The target was the bacterial small ribosomal subunit protein bS6.

Target sequence: MTKRRKKLKNYEVLTVFKASLDADEIDKNLSKIEENVNKFEGKIVKVEKIGRKKLAYDIQKFSDGYFVNQIVALPAEKVKEFRRMLKLNDNILRIMLLDITEKAAV

Starting nanobody, numbered sequentially along the chain: QVQLVESGGGLVQAGGTLKLSCAASGSITNFDERAWYRQAPGKQRELVASIDADGSPLYADSVKGRFTISKDNAENTLYLRMNSLKPEDTAVYYCKAVRERSGGNLNYWGQGTQVTVSS

Folding the sequences together gives this model.
């Protein structure tokens, strides 16, 4: 008996973490994100640690942030819940999330 | 600018009930998340519960079934009713309001209220 899988959409997710986090703290946060993505029946497709960069303007009194870009496959109906989880993470200053499913159909 | 002020903390015996309130100095009705966090001594601050603009609650596993988050938009107030309190719930409880903007999240924090649960 074969269960149907939910259709996944691909999202590009740029997270800007507080610059005060060390490498171990960044990794712990990325592991929590992956755990939640798995709970939402999605998967992490790619992780790129861009690194520390100056912000164009201060966010929460930080002038720098640690940038991580990820490609995340999620069911479309779980994206709101995923975004809530990121917004409630006190270590994240900014979230940029874009549906890129159509980019793969070049 | 919005100011948040918590109240309702105190000392209570295990198994008891408390209701925390968070009063806002301005409208937070359209904020994306309104939340309670807590910080026990020597621990990192952790999310306890949040309610979004649609009124959908979210709870930490450790408090599900015991705590209830609610809001009163007319009074600009966020509540946390805590039932079946345990000594592990001892912490400073903070109110937080989050507004997502294209330029980054705006976070407003209260000063905290102490909750102490005795065995």
């Amino acid at each position: 008996m074969t269960k149907r899988r939910k259709k996944l959409k691909n999202y590009e997710v740029l997270t800007v973490f507080k610059a005060s986090l060390d490498a171990d703290e960044i990794d712990k946060n990325l592991s929590k994100i992956e755990e939640n993505v798995n709970k939402f029946e999605g998967k992490i497709v790619k992780v790129e640690k861009i690194g520390r960069k100056k912000l164009a303007y201060d966010i929460q009194k930080f002038s720098d942030g640690y940038f991580v870009n990820q490609i995340v496959a999620l069911p479309a109906e779980k994206v709101k819940e995923f975004r809530r989880m990121l917004k409630l993470n006190d270590n994240i200053l900014r979230i940029m999330l874009l549906d890129i499913t159509e980019k793969a159909a070049v | 600018q919005v100011q948040l002020v918590e109240s309702g903390g105190g000392l209570v015996q295990a198994g008891g009930t408390l209701k925390l309130s968070c009063a806002a100095s301005g409208s937070i009705t359209n904020f994306d998340e309104r939340a309670w966090y807590r910080q026990a001594p020597g621990k990192q601050r952790e999310l306890v519960a949040s309610i979004d603009a649609d009124g959908s609650p979210l709870y930490a596993d450790s408090v599900k079934g015991r705590f209830t988050i609610s809001k009163d938009n007319a009074e600009n107030t966020l509540y946390l009713r805590m039932n079946s309190l345990k000594p592990e719930d001892t912490a400073v409880y903070y109110c937080k309001a989050v507004r997502e903007r294209s330029g980054g999240n705006l976070n407003y924090w209260g000063q905290g209220t102490q909750v102490t649960v005795s065995s």

All structures and outcomes described here came from computation, and none was measured by experiment.

With glutamate in place of Asp52 in CDR2 and phenylalanine in place of Glu100 in CDR3, the nanobody was predicted to form its complex far less readily. Asp52 had made salt bridges to the target's Lys80 and Arg84, and Glu100 to its Arg83 and Lys87. The variant could not be placed reliably on the target. Lengthening one acid and removing another may have spoiled the match to this basic surface, but neither change was tested alone.

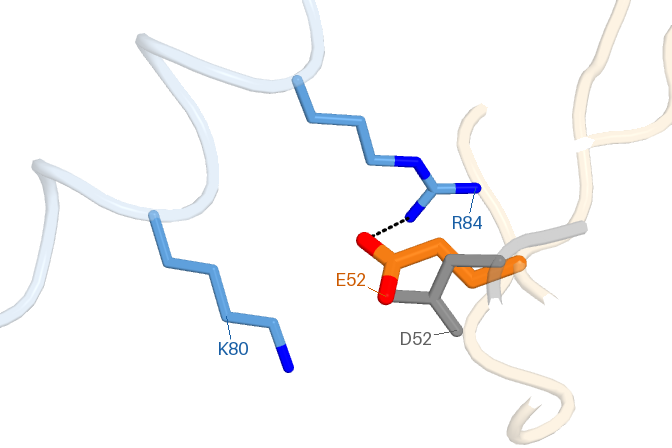
Glutamate in place of Asp52 beside Lys80 and Arg84, with the old side chain gray, the new one orange and target residues blue. Dashes in these pictures mark polar contacts in a single prediction; the text counts only contacts that most of the models share.

The next variant carried histidine in place of Ser56 and valine in place of Pro57, both in CDR2; predicted binding was enhanced. Position 56 kept its backbone hydrogen bond to the target's Arg84, which position 57 still only grazed, so local contacts did not explain the gain. The pose shifted, however. The binder's Gln44, Arg45 and Asp61 reached the target's Glu25, Asp90 and Lys39, respectively, while its Asp32 and Asp54 lost their salt bridges. This variant became the incumbent, the best design so far.

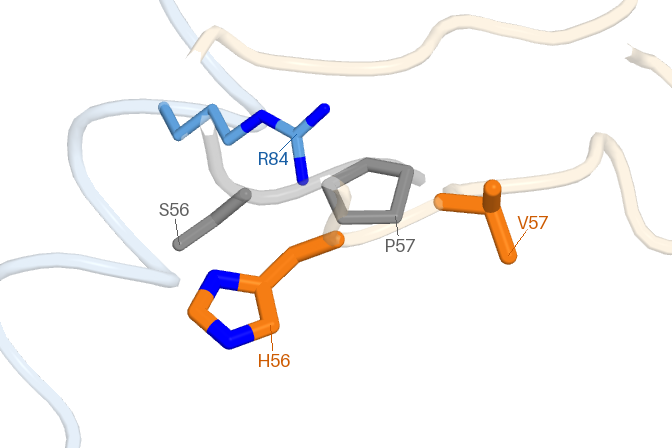
Histidine in place of Ser56 and valine in place of Pro57, with the target's Arg84.

Glutamate in place of Asp52, now with isoleucine in place of Leu58 in CDR2, came out far behind the incumbent in the calculation. Glu52 retained the salt bridge to the target's Arg84, and Ile58 packed against Arg84 and Met85 where leucine had made only glancing contact. Nothing in these contacts accounted for the loss. Suspicion fell on Glu52, common to both poor variants, though it was never isolated.

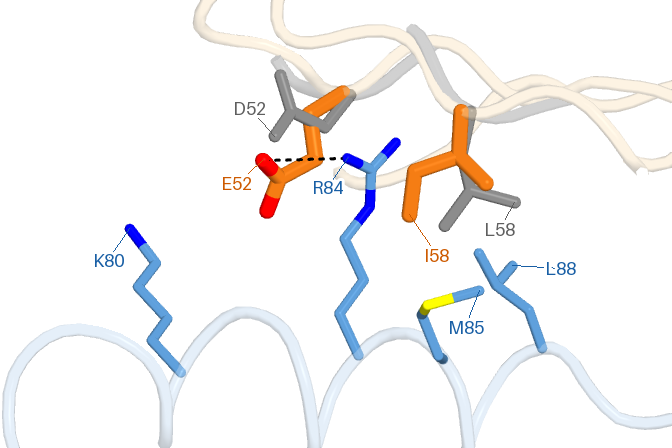
Glutamate in place of Asp52 and isoleucine in place of Leu58, with the target's Lys80, Arg84, Met85 and Leu88.

With alanine in place of Ser50 in CDR2 and arginine in place of His56, the binder was expected to hold the target about as firmly. Alanine rested against the target's Leu88 as serine had, suggesting that the hydroxyl was dispensable. Arg56 kept the backbone bond to Arg84 but brought a positive charge near the target's Lys80. Any repulsion was apparently small or offset, and the incumbent stayed.

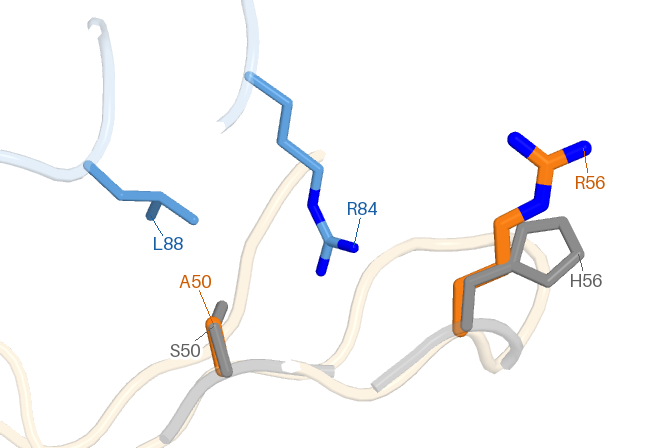
Alanine in place of Ser50 and arginine in place of His56, with the target's Arg84 and Leu88.

Given alanine in place of Gly104 in CDR3, the complex was predicted to form less readily. Glycine had made no lasting contact, whereas alanine packed against Ile59 in a target loop. The pose moved, restoring salt bridges from the binder's Asp32, Lys96 and Glu100 and breaking the hydrogen bond from its Gln44. These mostly favorable contacts left the decline unexplained, and the change was set aside.

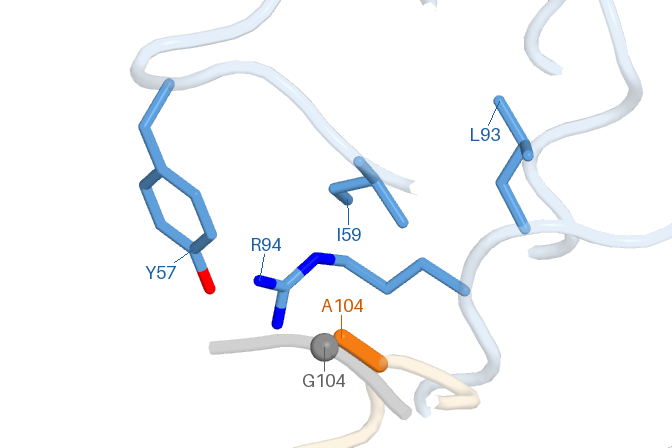
Alanine in place of Gly104, with the old binder laid onto the new pose and the target's Tyr57, Ile59, Leu93 and Arg94.

Another variant had leucine in place of Asn105 in CDR3; modelled binding was enhanced. In the incumbent, the asparagine had no stable partner. Leucine packed against the target's Lys87, Ile92, Leu93 and Ile95, where a helix meets a strand, and its backbone formed hydrogen bonds to Gln60 and to the backbone of Leu93. Burying a nonpolar side chain in this largely hydrophobic patch probably anchored the loop. As the pose shifted, the binder's Asp32, Asp54 and Lys96 regained salt bridges, while Gln44 and Asp61 lost their partners. Leu105 was carried forward.

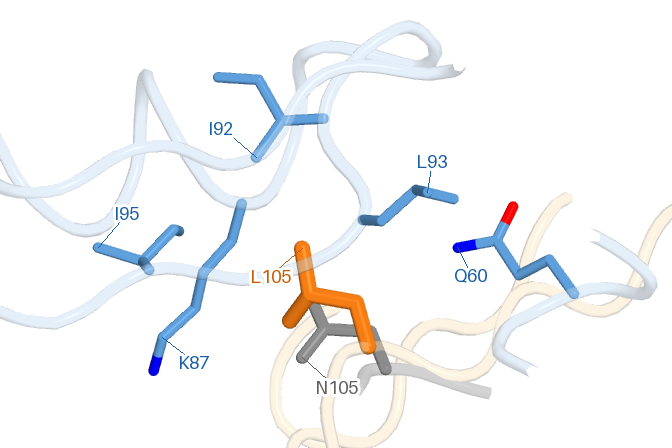
Leucine in place of Asn105, with the old binder laid onto the new pose and the target's Gln60, Lys87, Ile92, Leu93 and Ile95.

Leucine in place of Ile28 in CDR1, together with serine in place of His56, came out about level with the incumbent in the prediction. Neither residue at position 28 engaged the target. Ser56 kept the backbone bond to the target's Arg84, and the binder's Asp52 gained a salt bridge to Lys80. Serine, histidine and arginine had now all served at position 56, as would fit a contact made through the main chain. Neither change was kept.

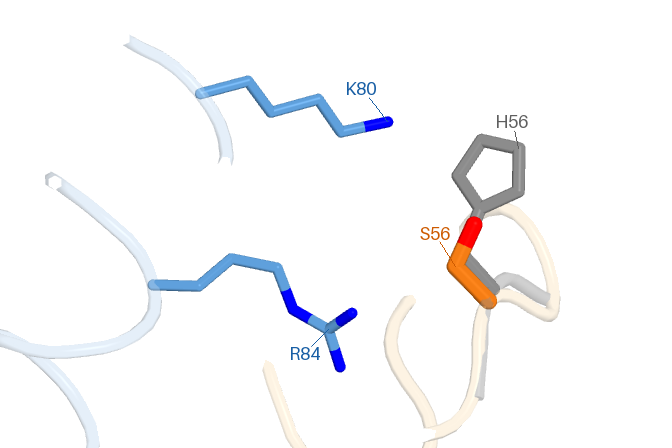
Serine in place of His56, with the target's Lys80 and Arg84.

With lysine in place of Ser50, the binder was predicted to hold the target far less firmly. Serine had sat against the target's Leu88, and with lysine no dependable binding geometry emerged. A site that accepted serine or alanine probably lacked room for a long, charged side chain, particularly so near the target's Arg84.

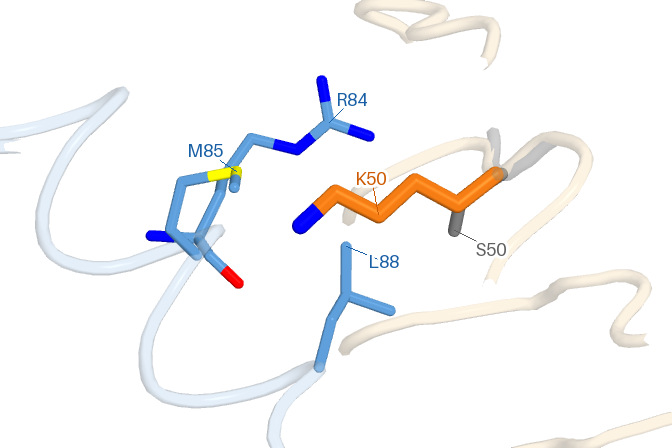
Lysine in place of Ser50, with the variant laid onto the earlier design's pose and the target's Arg84, Met85 and Leu88.

When alanine in place of Gly104 was tried again, now beside Leu105, the complex was predicted to form more readily. Glycine had only brushed the target's Ile59, Leu93 and Arg94. Alanine packed against Ile59, and the binder's Gly103 gained a hydrogen bond from its backbone to that of Ile95 in the target strand. The same change had been harmful beside Asn105, so the methyl group seemed to help only once leucine had seated the loop. Ala104 joined the incumbent.

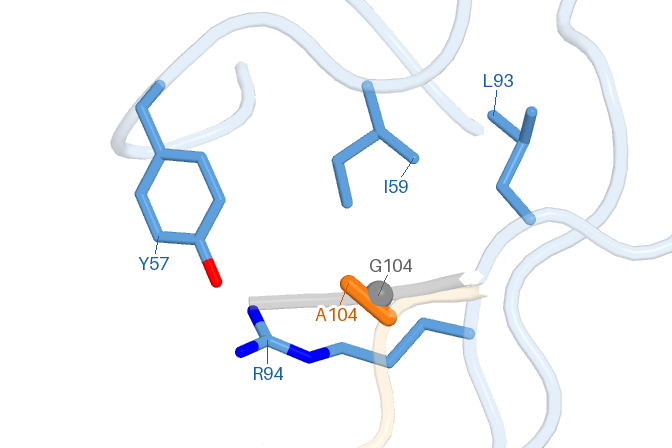
Alanine in place of Gly104, with the target's Tyr57, Ile59, Leu93 and Arg94.

A further variant bore histidine in place of Ile51 in CDR2; computed binding was diminished. Both residues scarcely reached the target's Arg84, and the losses appeared elsewhere: the binder's Asp32 parted from Lys87, Leu47 from Leu88, and Asn107 from Gln60. This isoleucine usually faces the core of a nanobody, so a polar ring may have disturbed the support beneath the binding surface.

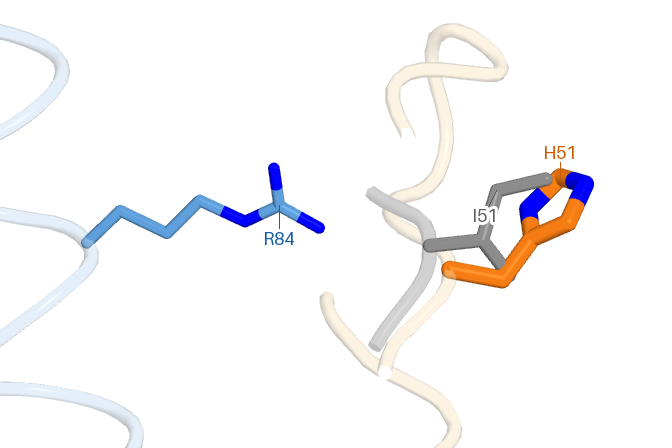
Histidine in place of Ile51, with the target's Arg84.

Leucine in place of Ile28, paired this time with threonine in place of Asp52, ranked behind the incumbent in the model. Position 28 again stayed clear of the target. Threonine still lay against the target's Arg84 but could not form a salt bridge, and the binder's Leu58 lost its packing on that arginine. Since Leu28 had been tolerated earlier, the missing carboxylate was the likelier cause.

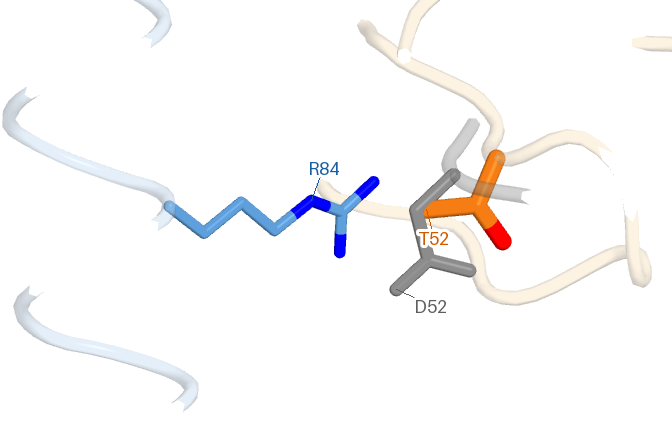
Threonine in place of Asp52, with the target's Arg84.

With tyrosine in place of Ser102 in CDR3, the binder was expected to hold the target about as firmly. The backbone hydrogen bond to the target's Arg94 survived, and the ring found no partner, suggesting that the side chain mattered little here. The binder's Asp32 gained packing on Lys87, while its Leu58 lost packing on Arg84. Serine was retained.

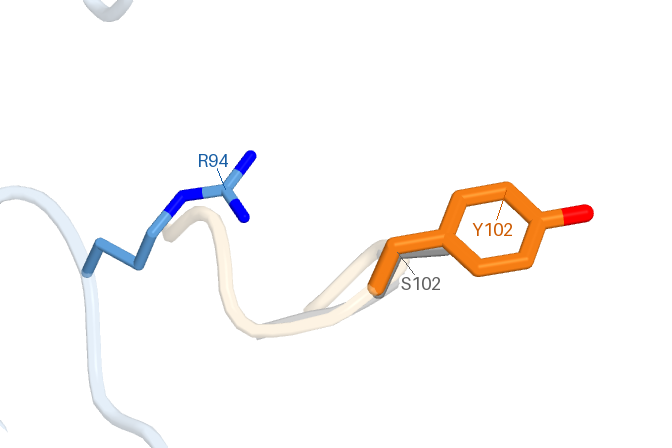
Tyrosine in place of Ser102, with the target's Arg94.

Given lysine in place of Gly103 in CDR3, the complex was predicted to form far less readily. Lysine preserved the backbone pairing with the target's Ile95 and added packing against Arg94 and Met96, but the binder's Leu58 and Asn107 lost their holds on Arg84 and Gln60. The loop may have needed glycine's small size or backbone freedom, and a positive charge beside Arg94 could have added to the cost.

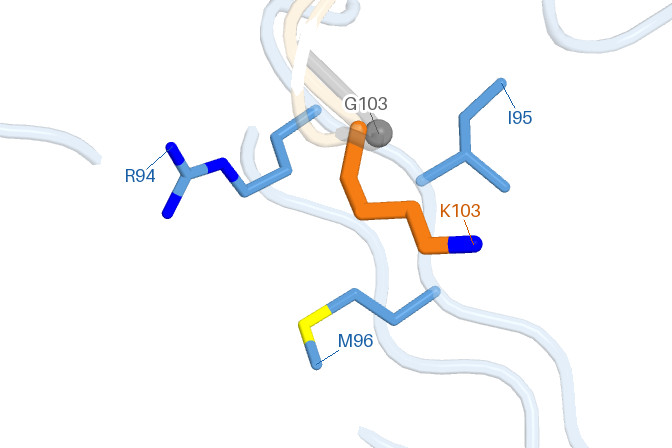
Lysine in place of Gly103, with the target's Arg94, Ile95 and Met96.

The following variant combined tryptophan in place of Asp32 in CDR1 with tyrosine in place of Gly103; predicted binding was greatly diminished. Tryptophan gave up the salt bridge to the target's Lys87 and found no lasting substitute. Tyrosine kept the backbone bond to Ile95 and leaned on Met96. The binder's Ser50 gained a hydrogen bond to Arg84, while its Leu47 left Leu88. The result fitted a preference for glycine at position 103, although the lost acid could also have been responsible.

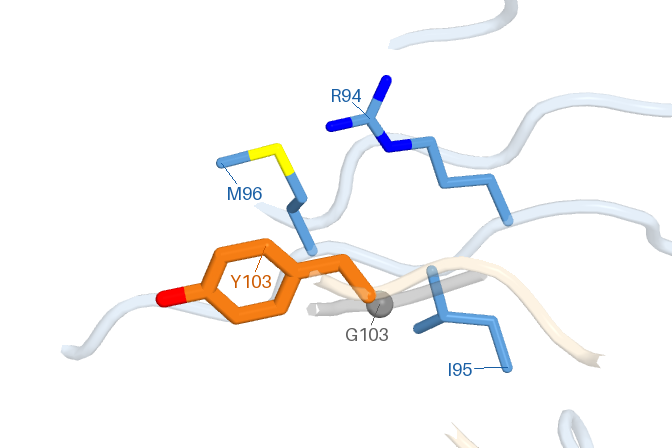
Tyrosine in place of Gly103, with the target's Arg94, Ile95 and Met96.

Tryptophan in place of Leu105 came out far behind the incumbent in the calculation. It kept leucine's contacts, extended them to the target's Leu86 and Arg94, and formed a hydrogen bond to the backbone of Ile92. Despite further packing nearby, the binder's Lys96 lost its salt bridge to Asp90, and its Leu58 came away from Arg84. The indole was probably too large to settle into the patch without straining the rest of the interface.

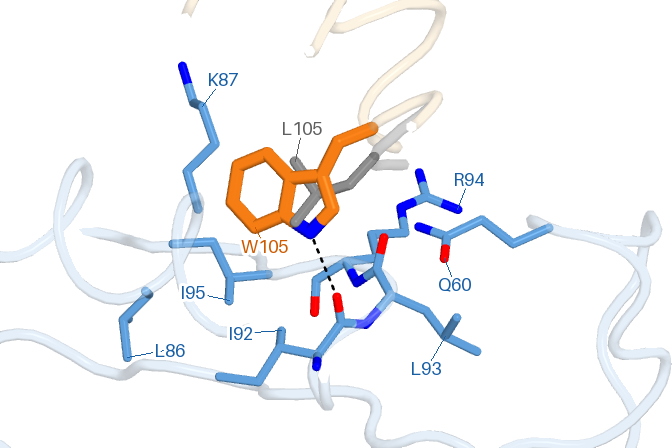
Tryptophan in place of Leu105, with the target's Gln60, Leu86, Lys87, Ile92, Leu93, Arg94 and Ile95.

With asparagine in place of Asp32 and proline in place of Val57, the binder was predicted to hold the target less firmly. The neutral amide only skimmed the target's Lys87, where aspartate had formed a salt bridge. Proline, like valine, hardly met Arg84. The lost charge offered a ready explanation, but restoring proline also undid part of an earlier beneficial pair, and the effects could not be separated.

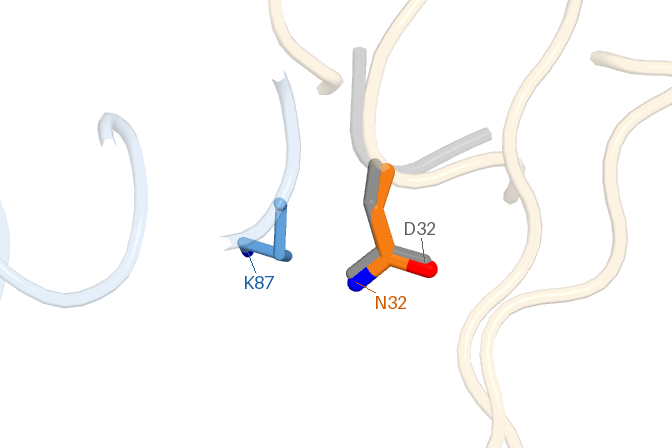
Asparagine in place of Asp32, with the target's Lys87.

Given arginine in place of Glu33 in CDR1, the complex was predicted to form far less readily. Glutamate had packed against the target's Arg84 and Leu88 and formed a salt bridge with Arg84. The variant yielded no trustworthy pose, presumably because reversing the charge turned attraction to the basic helix into repulsion.

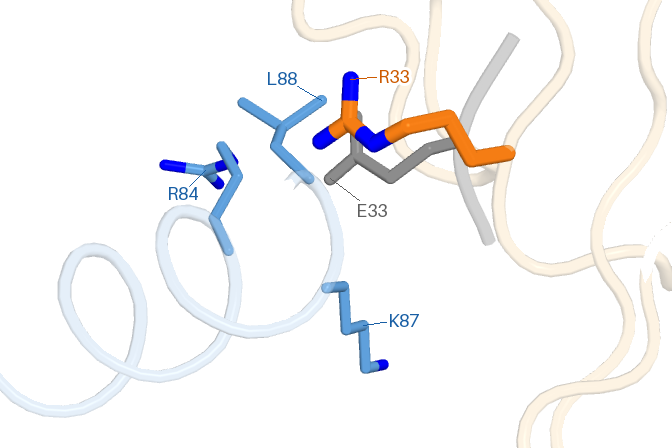
Arginine in place of Glu33, with the target's Arg84, Lys87 and Leu88.

The best design overall carried His56, Val57, Ala104 and Leu105. It was predicted to bind far better than the starting nanobody, and its interface was modelled with confidence.

Final sequence: QVQLVESGGGLVQAGGTLKLSCAASGSITNFDERAWYRQAPGKQRELVASIDADGHVLYADSVKGRFTISKDNAENTLYLRMNSLKPEDTAVYYCKAVRERSGALLNYWGQGTQVTVSS

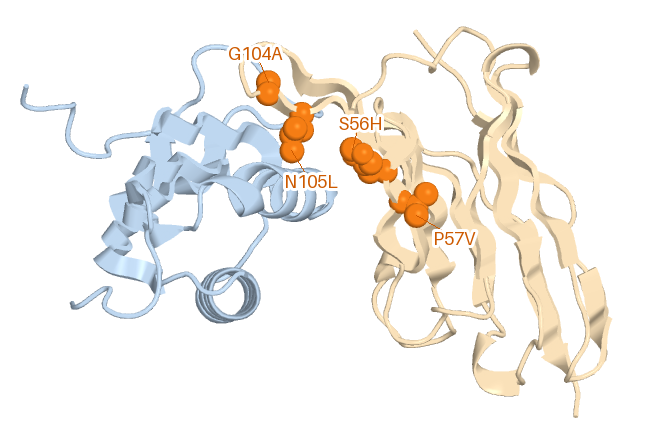
The whole final complex, with the target pale blue, the binder pale orange and the side chains that differ from the start as orange spheres.

Against the target's basic helix, the predictions favored acids: the binder's Glu33 and Asp52 facing Arg84, Asp32 facing Lys87, and Glu100 facing Arg83 and Lys87. Of these, only Glu33 was tested alone. The target's Leu88 was met by the binder's Tyr37, Leu47 and a small residue at position 50, and its Asp90 by the binder's Lys96.

Along the target's strand, the predictions favored backbone hydrogen bonds from a compact CDR3, with glycine at 103, leucine at 105 in the hydrophobic patch and, once that leucine was present, alanine at 104 against the target's Ile59. Binder positions 56 and 102, which bonded through their backbones, tolerated quite different side chains. The changes to avoid were a positive charge at 33 or 50, histidine at 51, large side chains at 103, tryptophan at 105 and, less certainly, any replacement of the acids at 32, 52 and 100. Added contacts did not reliably improve predicted binding, especially when bulk came at the expense of interactions elsewhere.